The binder covered a surface near the start of the target chain, where a β-strand runs between a short helix and a loop, and it also reached a helix end from much later in the sequence. The target was an amidohydrolase-related domain-containing protein from Mycobacterium, and the binder was a 68-residue minibinder. All structures and binding outcomes here were computed, not measured.

Target sequence: MVPHLTQYAQRFPDVQFVIDHCGAAFDAPPGQASIDDAVAMATYANVAYKWAHAPSFLSTEPYPFGDLEPKRRRAIDAFGAERVMWASDPTMTRHRASWAENLFSIRDSSSLPEDEKALILGGTARRILKWPAPQANS

Starting binder: MKKSPPIMVKKPGVTIEVFEDDEYRRYILVLRLKDENGEEHTVTIIVPAENEELYKRFLKFIEEDEEQ

Structure prediction before any mutation:
């Protein structure tokens, strides 16, 4: 990842790259994935980070996945909350947590400032992925 | 949904899949990049359809990058 992505990020500063699946290798065993390579890419302003299905890739503990907290903090400190986005992929077949448990681990965190929560849970994705604003529903 | 997207294999360690998202009028590029241990990681790029020039420049660069 790092050699290729480094070259692309340097040569195409106007391209927005998004590291998916917490930066985990696709076939990494649960809890064995490292975020070291993803965090190293945080030096490039055009590289963002998707905190997606983290219990499945990064945790070996049961809910509430206490081993995720230092990893999430490390990613946020490296990228900044404005380049970190929460995602849930409904097509993932490996789950260690419900959709609600994934969301609540961030929304209800006592250790994350509210401005970081707002960015990670929506603001960053709306800016970087250019999602339209949610339509008010009748 | 659309048919399966074309897979563009450019060289060992780099695979690109391109998806057209008609609903939001954009290209979604899914890059699969091998690390030094041979493990694949996923990186996503989203390019609005109106910026087709950037999309083509990126693909051309990867096709021409034989010097690693």
């Amino acid at each position: 990842m790092v050699p290729h992505l480094t070259q692309y990020a340097q040569r195409f500063p106007d391209v927005q790259f998004v590291i998916d699946h917490c930066g985990a290798a696709f076939d990494a065993p649960p809890g064995q994935a490292s975020i070291d390579d993803a965090v190293a890419m945080a030096t490039y302003a055009n590289v963002a980070y998707k905190w997606a299905h983290a219990p499945s890739f990064l945790s070996t503990e049961p809910y509430p996945f206490g081993d995720l907290e230092p990893k999430r903090r490390r990613a946020i400190d490296a990228f900044g909350a404005e380049r970190v986005m929460w995602a849930s992929d409904p097509t993932m077949t490996r789950h260690r947590a419900s959709w609600a448990e994934n969301l609540f681990s961030i929304r209800d965190s006592s250790s994350l400032p509210e401005d970081e929560k707002a960015l990670i849970l929506g603001g960053t994705a709306r800016r970087i992925l250019k999602w339209p604003a949610p339509q008010a529903n009748s | 949904m659309k048919k399966s997207p074309p897979i563009m294999v450019k060289k060992p360690g780099v695979t690109i899949e391109v998806f057209e998202d008609d609903e939001y009028r954009r290209y979604i590029l899914v890059l699969r990049l091998k690390d030094e241990n041979g493990e694949e990681h996923t990186v996503t790029i989203i390019v609005p359809a109106e910026n087709e020039e950037l999309y083509k420049r990126f693909l051309k660069f990867i096709e021409e990058d034989e010097e690693q």

Initially, the binder's third strand paired with the target backbone at Val18, Asp20 and Phe26. Its helix lay against target Tyr8 and Phe12, and its second strand reached target Leu129. Every substitution below was made in the binder, and each mutant was built on and compared with the working design, the best one up to that point.

## Y24N, V43I and F58L

The first mutant altered loop residue Tyr24, which touched target Trp131 and Pro132; third-strand Val43, which met target Leu5, Phe17 and Ile19; and helix residue Phe58, which lay against target Tyr8, Phe12 and Phe17. Relative to the starting binder, the predicted outcome was a gain, and this mutant became the working design.

Asn24 rested on target Lys130, Ile43 added target Met1 to the valine's partners, and Leu58 kept only target Phe12. The larger isoleucine and smaller leucine may have fitted this nonpolar surface better, but no substitution could be credited individually.

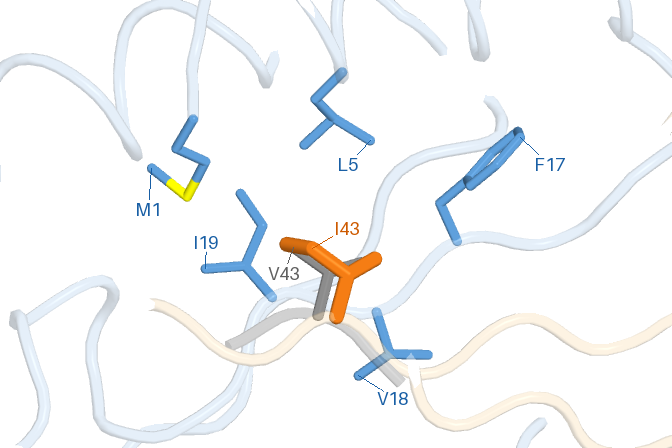
V43I beside target Met1, Leu5, Phe17 and Ile19, with the old side chain gray, the new one orange and target residues blue. Only one of the repeated predictions is pictured each time, with dashes for its possible hydrogen bonds; the text goes by what most predictions agree on, which may be fewer bonds.

## T44V, L58D and D65S

Binder Thr44 paired with the backbone of target Val18. On the binder helix, Leu58 touched target Phe12 and Asp65 hydrogen-bonded to target His4 and Tyr8. Changing all three made the predicted hold far looser.

The mutant could not be placed reliably on the target. Burying an aspartate beside a phenylalanine ring is costly and was a plausible cause, although the other substitutions may have contributed.

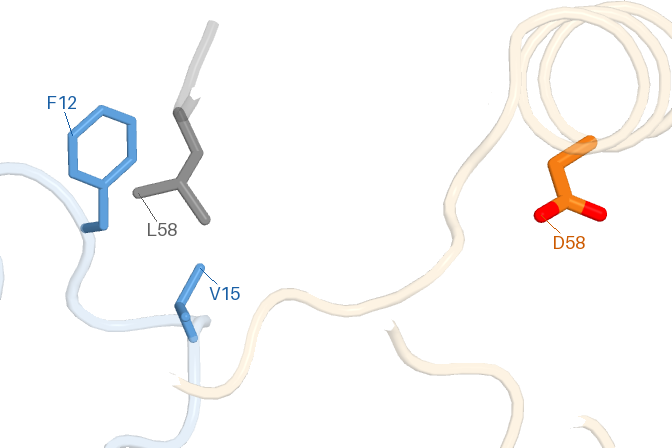
L58D near target Phe12 and Val15, with the mutant laid onto the working design's pose.

## R26H

Arg26, on the binder's second strand, hydrogen-bonded to the backbone of target Ile128 and Leu129 and lay along Leu129 and Lys130. Judged against the working design, the R26H mutant's modelled hold was looser.

His26 only grazed target Leu129 and Lys130, while binder Ile43 and Val47 lost contact with target Phe17 and Val15, respectively. Histidine probably lacked the reach that let arginine donate hydrogen bonds to the carbonyls at this helix end.

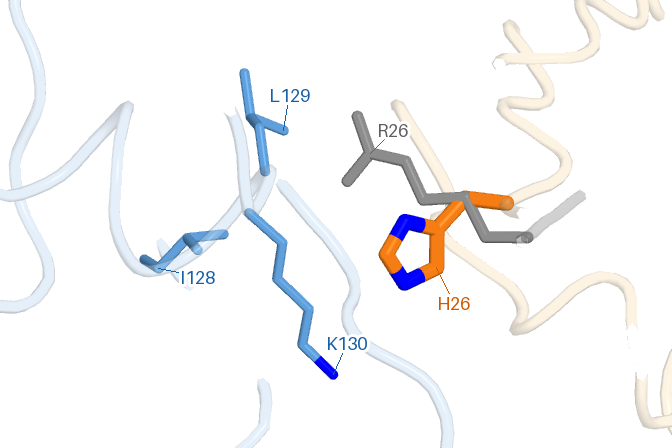
R26H beside target Ile128, Leu129 and Lys130.

## R26H, L54Q and L58V

This mutant again replaced the arginine at the target's helix end, together with binder helix residues Leu54, which touched target Phe12, Asp14 and Val15, and Leu58, which touched Phe12. As far as predicted binding went, the combination was detrimental.

The binder shifted. His26 touched target Leu129 without hydrogen bonding, Gln54 lost target Phe12, and Val58 met target Phe12, Val15 and Phe17. Since R26H was unfavorable alone, the effect of the helix substitutions remained unclear.

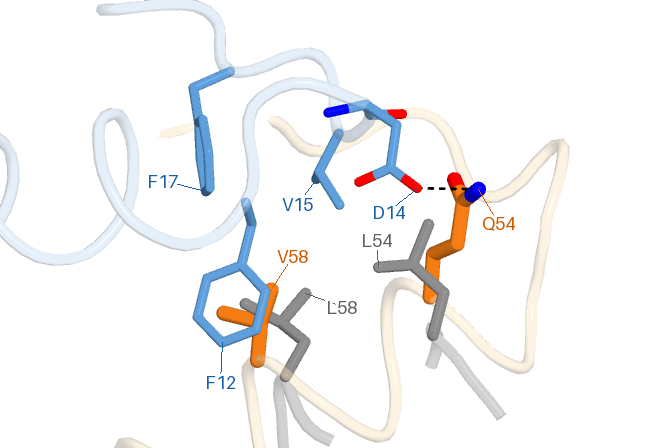
L54Q and L58V with target Phe12, Asp14, Val15 and Phe17.

## L58Q

Here glutamine alone replaced binder Leu58, the neighbor of target Phe12. If tested, this mutant would be expected to come out far behind the working design.

Gln58 still touched that ring, although binder Ile43 lost target Phe17. So small a change in contacts hardly explained so large an effect. More likely, the polar amide gave up water without finding hydrogen-bond partners in its nonpolar surroundings.

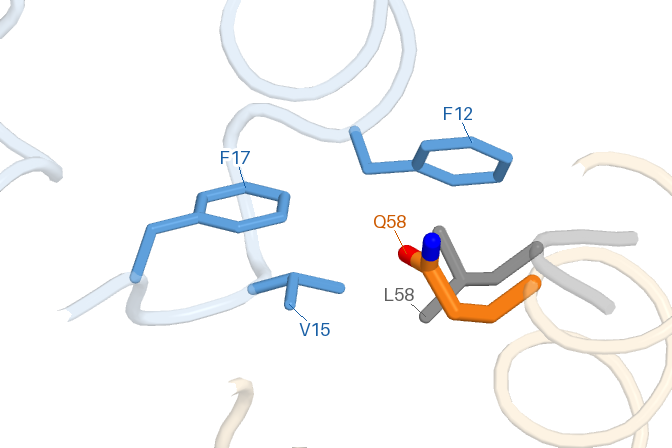
L58Q with target Phe12, Val15 and Phe17.

## T42S

Thr42, on the binder's third strand, rested on target Asp20 and paired with its backbone. In the model, T42S appeared to leave the binder no better or worse at binding, and it was not carried forward.

Ser42 kept the pairing, and it and binder residues 43 and 44 gained hydrogen bonds to target Asp20. Binder Ile43, however, lost target Met1, Phe17 and Ile19, so polar gains may have offset nonpolar losses.

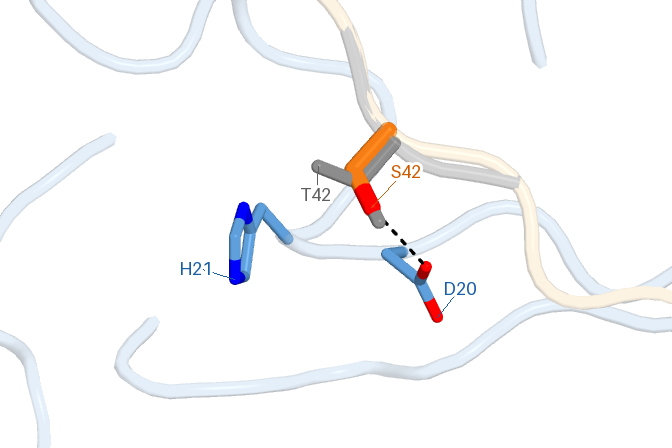
T42S beside target Asp20 and His21.

## T44K, I45F and L58F

In the working design, Thr44 paired with target Val18, its strand neighbor Ile45 touched target Phe17, and Leu58 touched target Phe12. The computed outcome of replacing them was a large loss.

Lys44 kept the pairing and formed a salt bridge with target Asp20, but sat close to target Lys50. Phe45 added target Val15 and Phe58 added target Tyr8, while binder Ile43, Ile46 and Val47 each lost some packing. Repulsion between the lysines or crowding by the rings may have outweighed the new contacts.

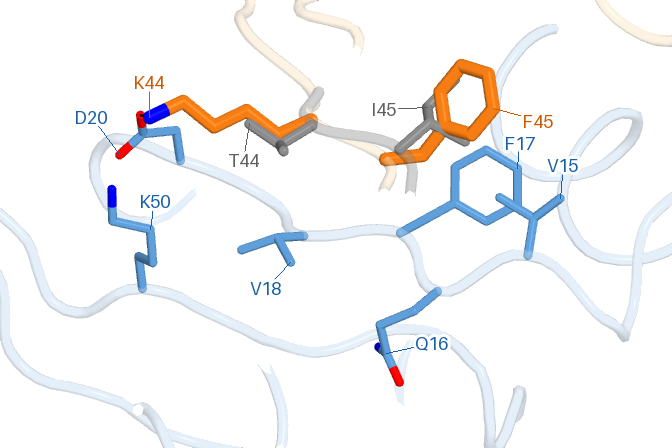
T44K and I45F with target Val15, Phe17, Val18, Asp20 and Lys50.

## N24W, V47Q and F61N

Binder Asn24 touched target Lys130, third-strand Val47 touched target Val15, and helix residue Phe61 lay across target Gln7, Tyr8, Arg11 and Phe12. The expected effect of these substitutions was a much looser hold.

No dependable arrangement of the complex emerged. A small polar asparagine probably could not replace the broad face of Phe61, though its effect could not be separated from the others.

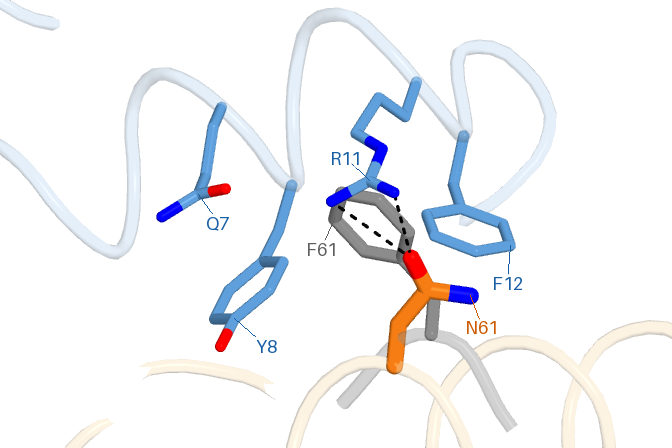
F61N with target Gln7, Tyr8, Arg11 and Phe12.

## I45V, I46T and D65E

Binder Ile45 touched target Phe17, Ile46 paired with target Gln16 and touched target Ile128, and Asp65 bonded to target His4 and Tyr8. Against the working design, the mutant's predicted hold was neither firmer nor looser, and it was set aside.

Val45 met target Val15 and Phe17, Thr46 merely brushed target Gln16, and Glu65 preserved the aspartate's bonds. Binder Arg26 lost target Leu129, but new packing by binder Val14 and Leu33 may have compensated.

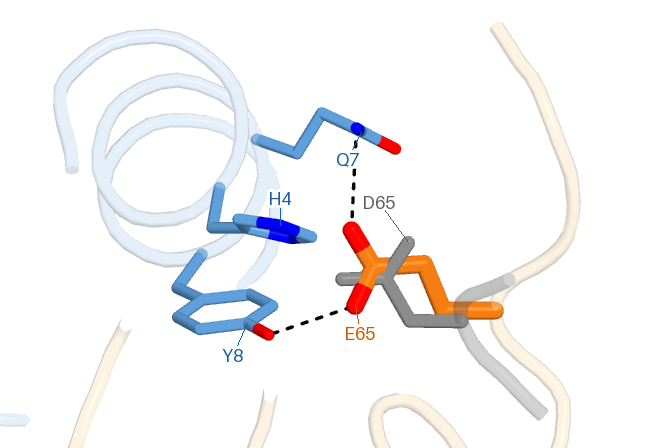
D65E beside target His4, Gln7 and Tyr8.

## L33I, I46H and L54F

This mutant altered second-strand Leu33, which touched target His4; Ile46, which met target Gln16 and Ile128; and Leu54, which covered target Phe12, Asp14 and Val15. For modelled binding, the set was strongly detrimental.

The binder's placement was too uncertain to reveal new contacts. Rigid rings at positions 46 and 54 may have fitted poorly where aliphatic chains had sat.

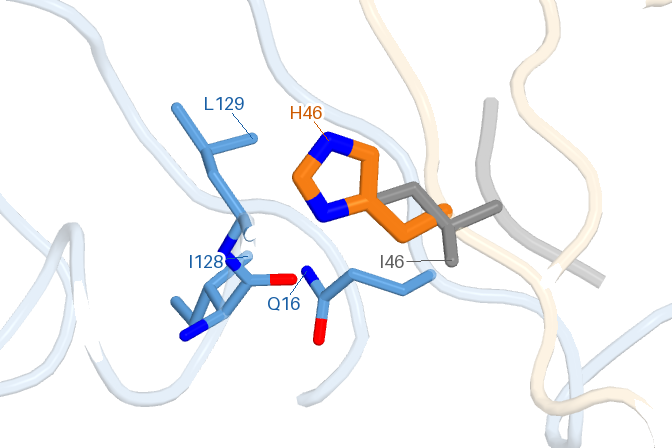
I46H near target Gln16, Ile128 and Leu129, with the mutant superimposed on the working design's pose.

## R26Y, L33W and L58M

Before these substitutions, binder Arg26 bonded to the backbone of target Ile128 and Leu129, Leu33 touched target His4, and Leu58 touched target Phe12. In a test, the mutant would be predicted to fall behind the working design.

Tyr26 bonded to the backbone of target Leu129 and Lys130, Trp33 added target Met1, and Met58 added target Tyr8, Val15 and Phe17. However, binder His41 and Thr42 lost their bonds to the target backbone, suggesting that the extra packing came at the expense of the third strand's fit.

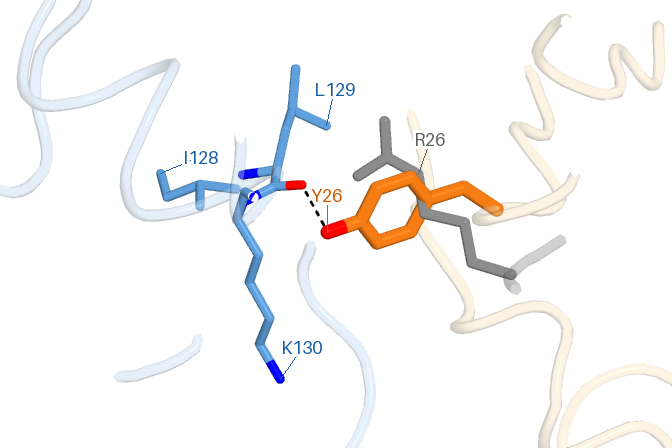
R26Y beside target Ile128, Leu129 and Lys130.

## E39K, I45R and F61E

On the binder's third strand, Glu39 touched target Ala25 and Ile45 touched target Phe17, while on its helix Phe61 covered the patch around target Tyr8 and Phe12. In the model, replacing them appeared to leave the binder far worse at binding.

No trustworthy complex was obtained. Placing charges at two hydrophobic contacts was a likely cause, although neither substitution was examined alone.

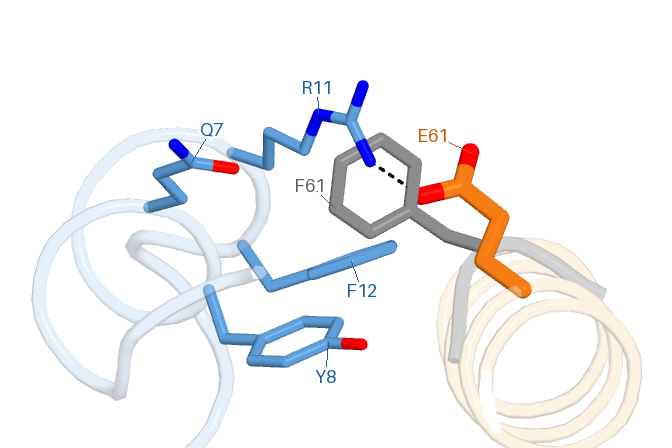
F61E with target Gln7, Tyr8, Arg11 and Phe12.

## R26K, L54M and Q68E

Binder Arg26 held the backbone of target Ile128 and Leu129, Leu54 touched target Phe12, Asp14 and Val15, and terminal Gln68 had no consistent partner. With the working design as the comparison, the predicted outcome was a loss.

Lys26 bonded only to target Leu129, Met54 lost target Phe12, and Glu68 remained free. Binder Asp65 also parted from target His4 and Tyr8. Like histidine and tyrosine, lysine missed the target Ile128 backbone, which may have contributed.

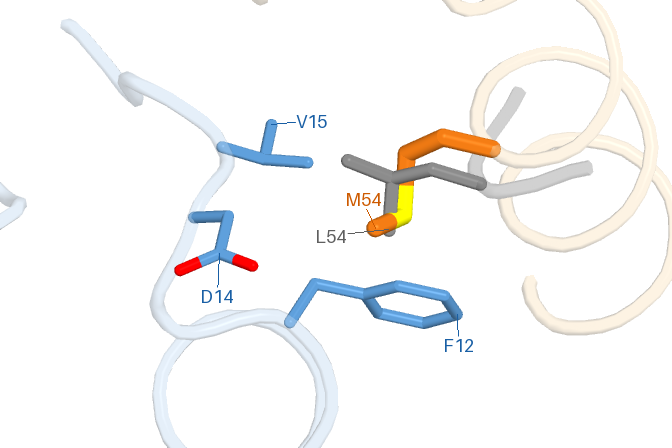
L54M with target Phe12, Asp14 and Val15.

## D65V

Valine replaced Asp65, which hydrogen-bonded to target His4 and Tyr8 from late in the binder helix. The computed effect was a tighter hold, and this mutant became the working design.

Val65 lay against target His4, Gln7 and Tyr8. Nearby, binder Leu33 and His41 switched to target Pro3, and Ile43 exchanged target Met1 for Val2. The aspartate's bonds may have done little to repay the cost of dehydrating its charge, a cost valine avoided.

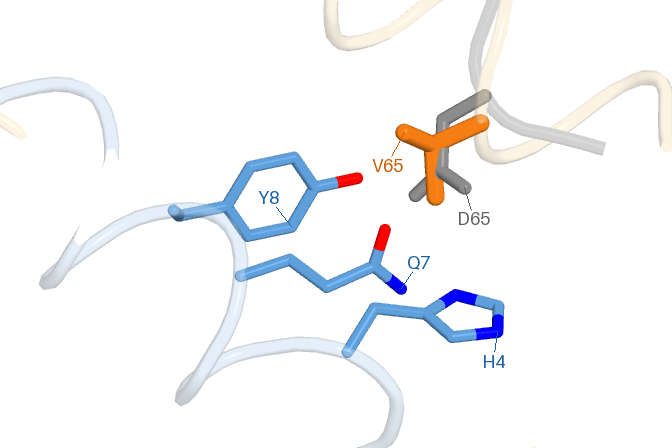
D65V beside target His4, Gln7 and Tyr8.

## N24S

Binder loop residue Asn24, resting on target Lys130, was shortened to serine. Judged against the working design, the modelled hold was essentially unchanged, and asparagine was retained.

Ser24 scarcely reached the lysine, while binder Ile46 gained target Leu129. The loop contact probably contributed little.

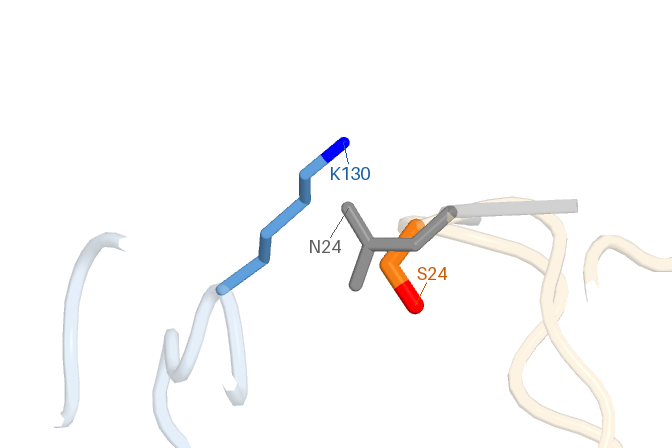
N24S beside target Lys130.

## E40L, H41Y and T42Q

Along the binder's third strand, Glu40 paired with target Phe26, His41 touched target Pro3 and Ala25, and Thr42 paired with target Asp20. As far as predicted binding went, replacing them was beneficial, and all three substitutions were kept.

Both backbone pairings survived. Leu40 now packed against target Phe26, while Tyr41 bonded to the backbone of target Met1 and spanned target residues 1–3 and 23–25. Gln42 added a hydrogen bond to target Asp20 and reached His21 and Phe26. Together they probably filled the space between the target's loops more completely.

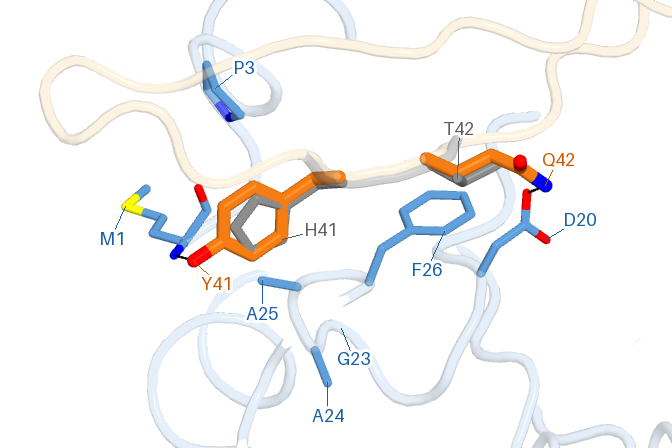
H41Y and T42Q with target Met1, Pro3, Asp20, Gly23, Ala25 and Phe26.

## The final design

This last mutant was the best overall, with far better predicted binding than the start. It carried Y24N, E40L, H41Y, T42Q, V43I, F58L and D65V.

Final sequence: MKKSPPIMVKKPGVTIEVFEDDENRRYILVLRLKDENGELYQITIIVPAENEELYKRLLKFIEEVEEQ

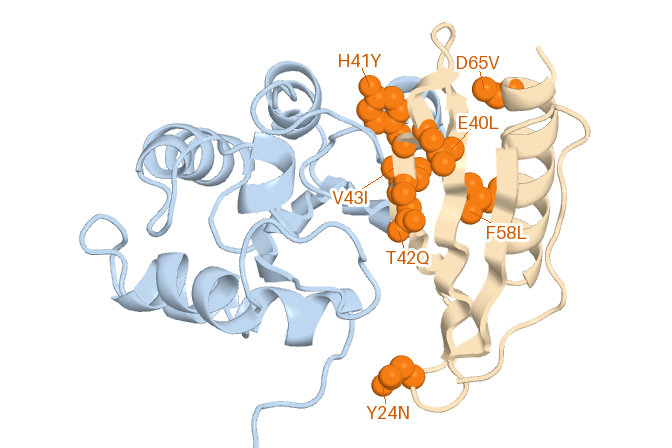
The final complex, with the target pale blue, the binder pale orange and side chains that differ from the start as orange spheres.

The predictions favored a binder strand paired through positions 40, 42, 44 and 46 with the backbone of target Phe26, Asp20, Val18 and Gln16. Along it, they favored Leu40, Tyr41 and Gln42 as a group against the target's loops, with aliphatic residues at 43, 45 and 47. On the binder helix, they favored a nonpolar face of Leu54, Leu58, Phe61 and Val65 over the target surface from His4 to Val15. Arginine was preferred at binder position 26, probably for its reach to the target Ile128 backbone.

The clearest things to avoid were a polar residue at binder position 58 and histidine at 26, each unfavorable alone in the predictions. Combined substitutions also argued, less directly, against polar or charged residues at 45, 47 and 61, lysine at 44, and added rings at 33, 45, 46 and 54. Extra contacts did not by themselves ensure better predicted binding, which improved in mutants that kept both the backbone pairing and the nonpolar character of the interface's center.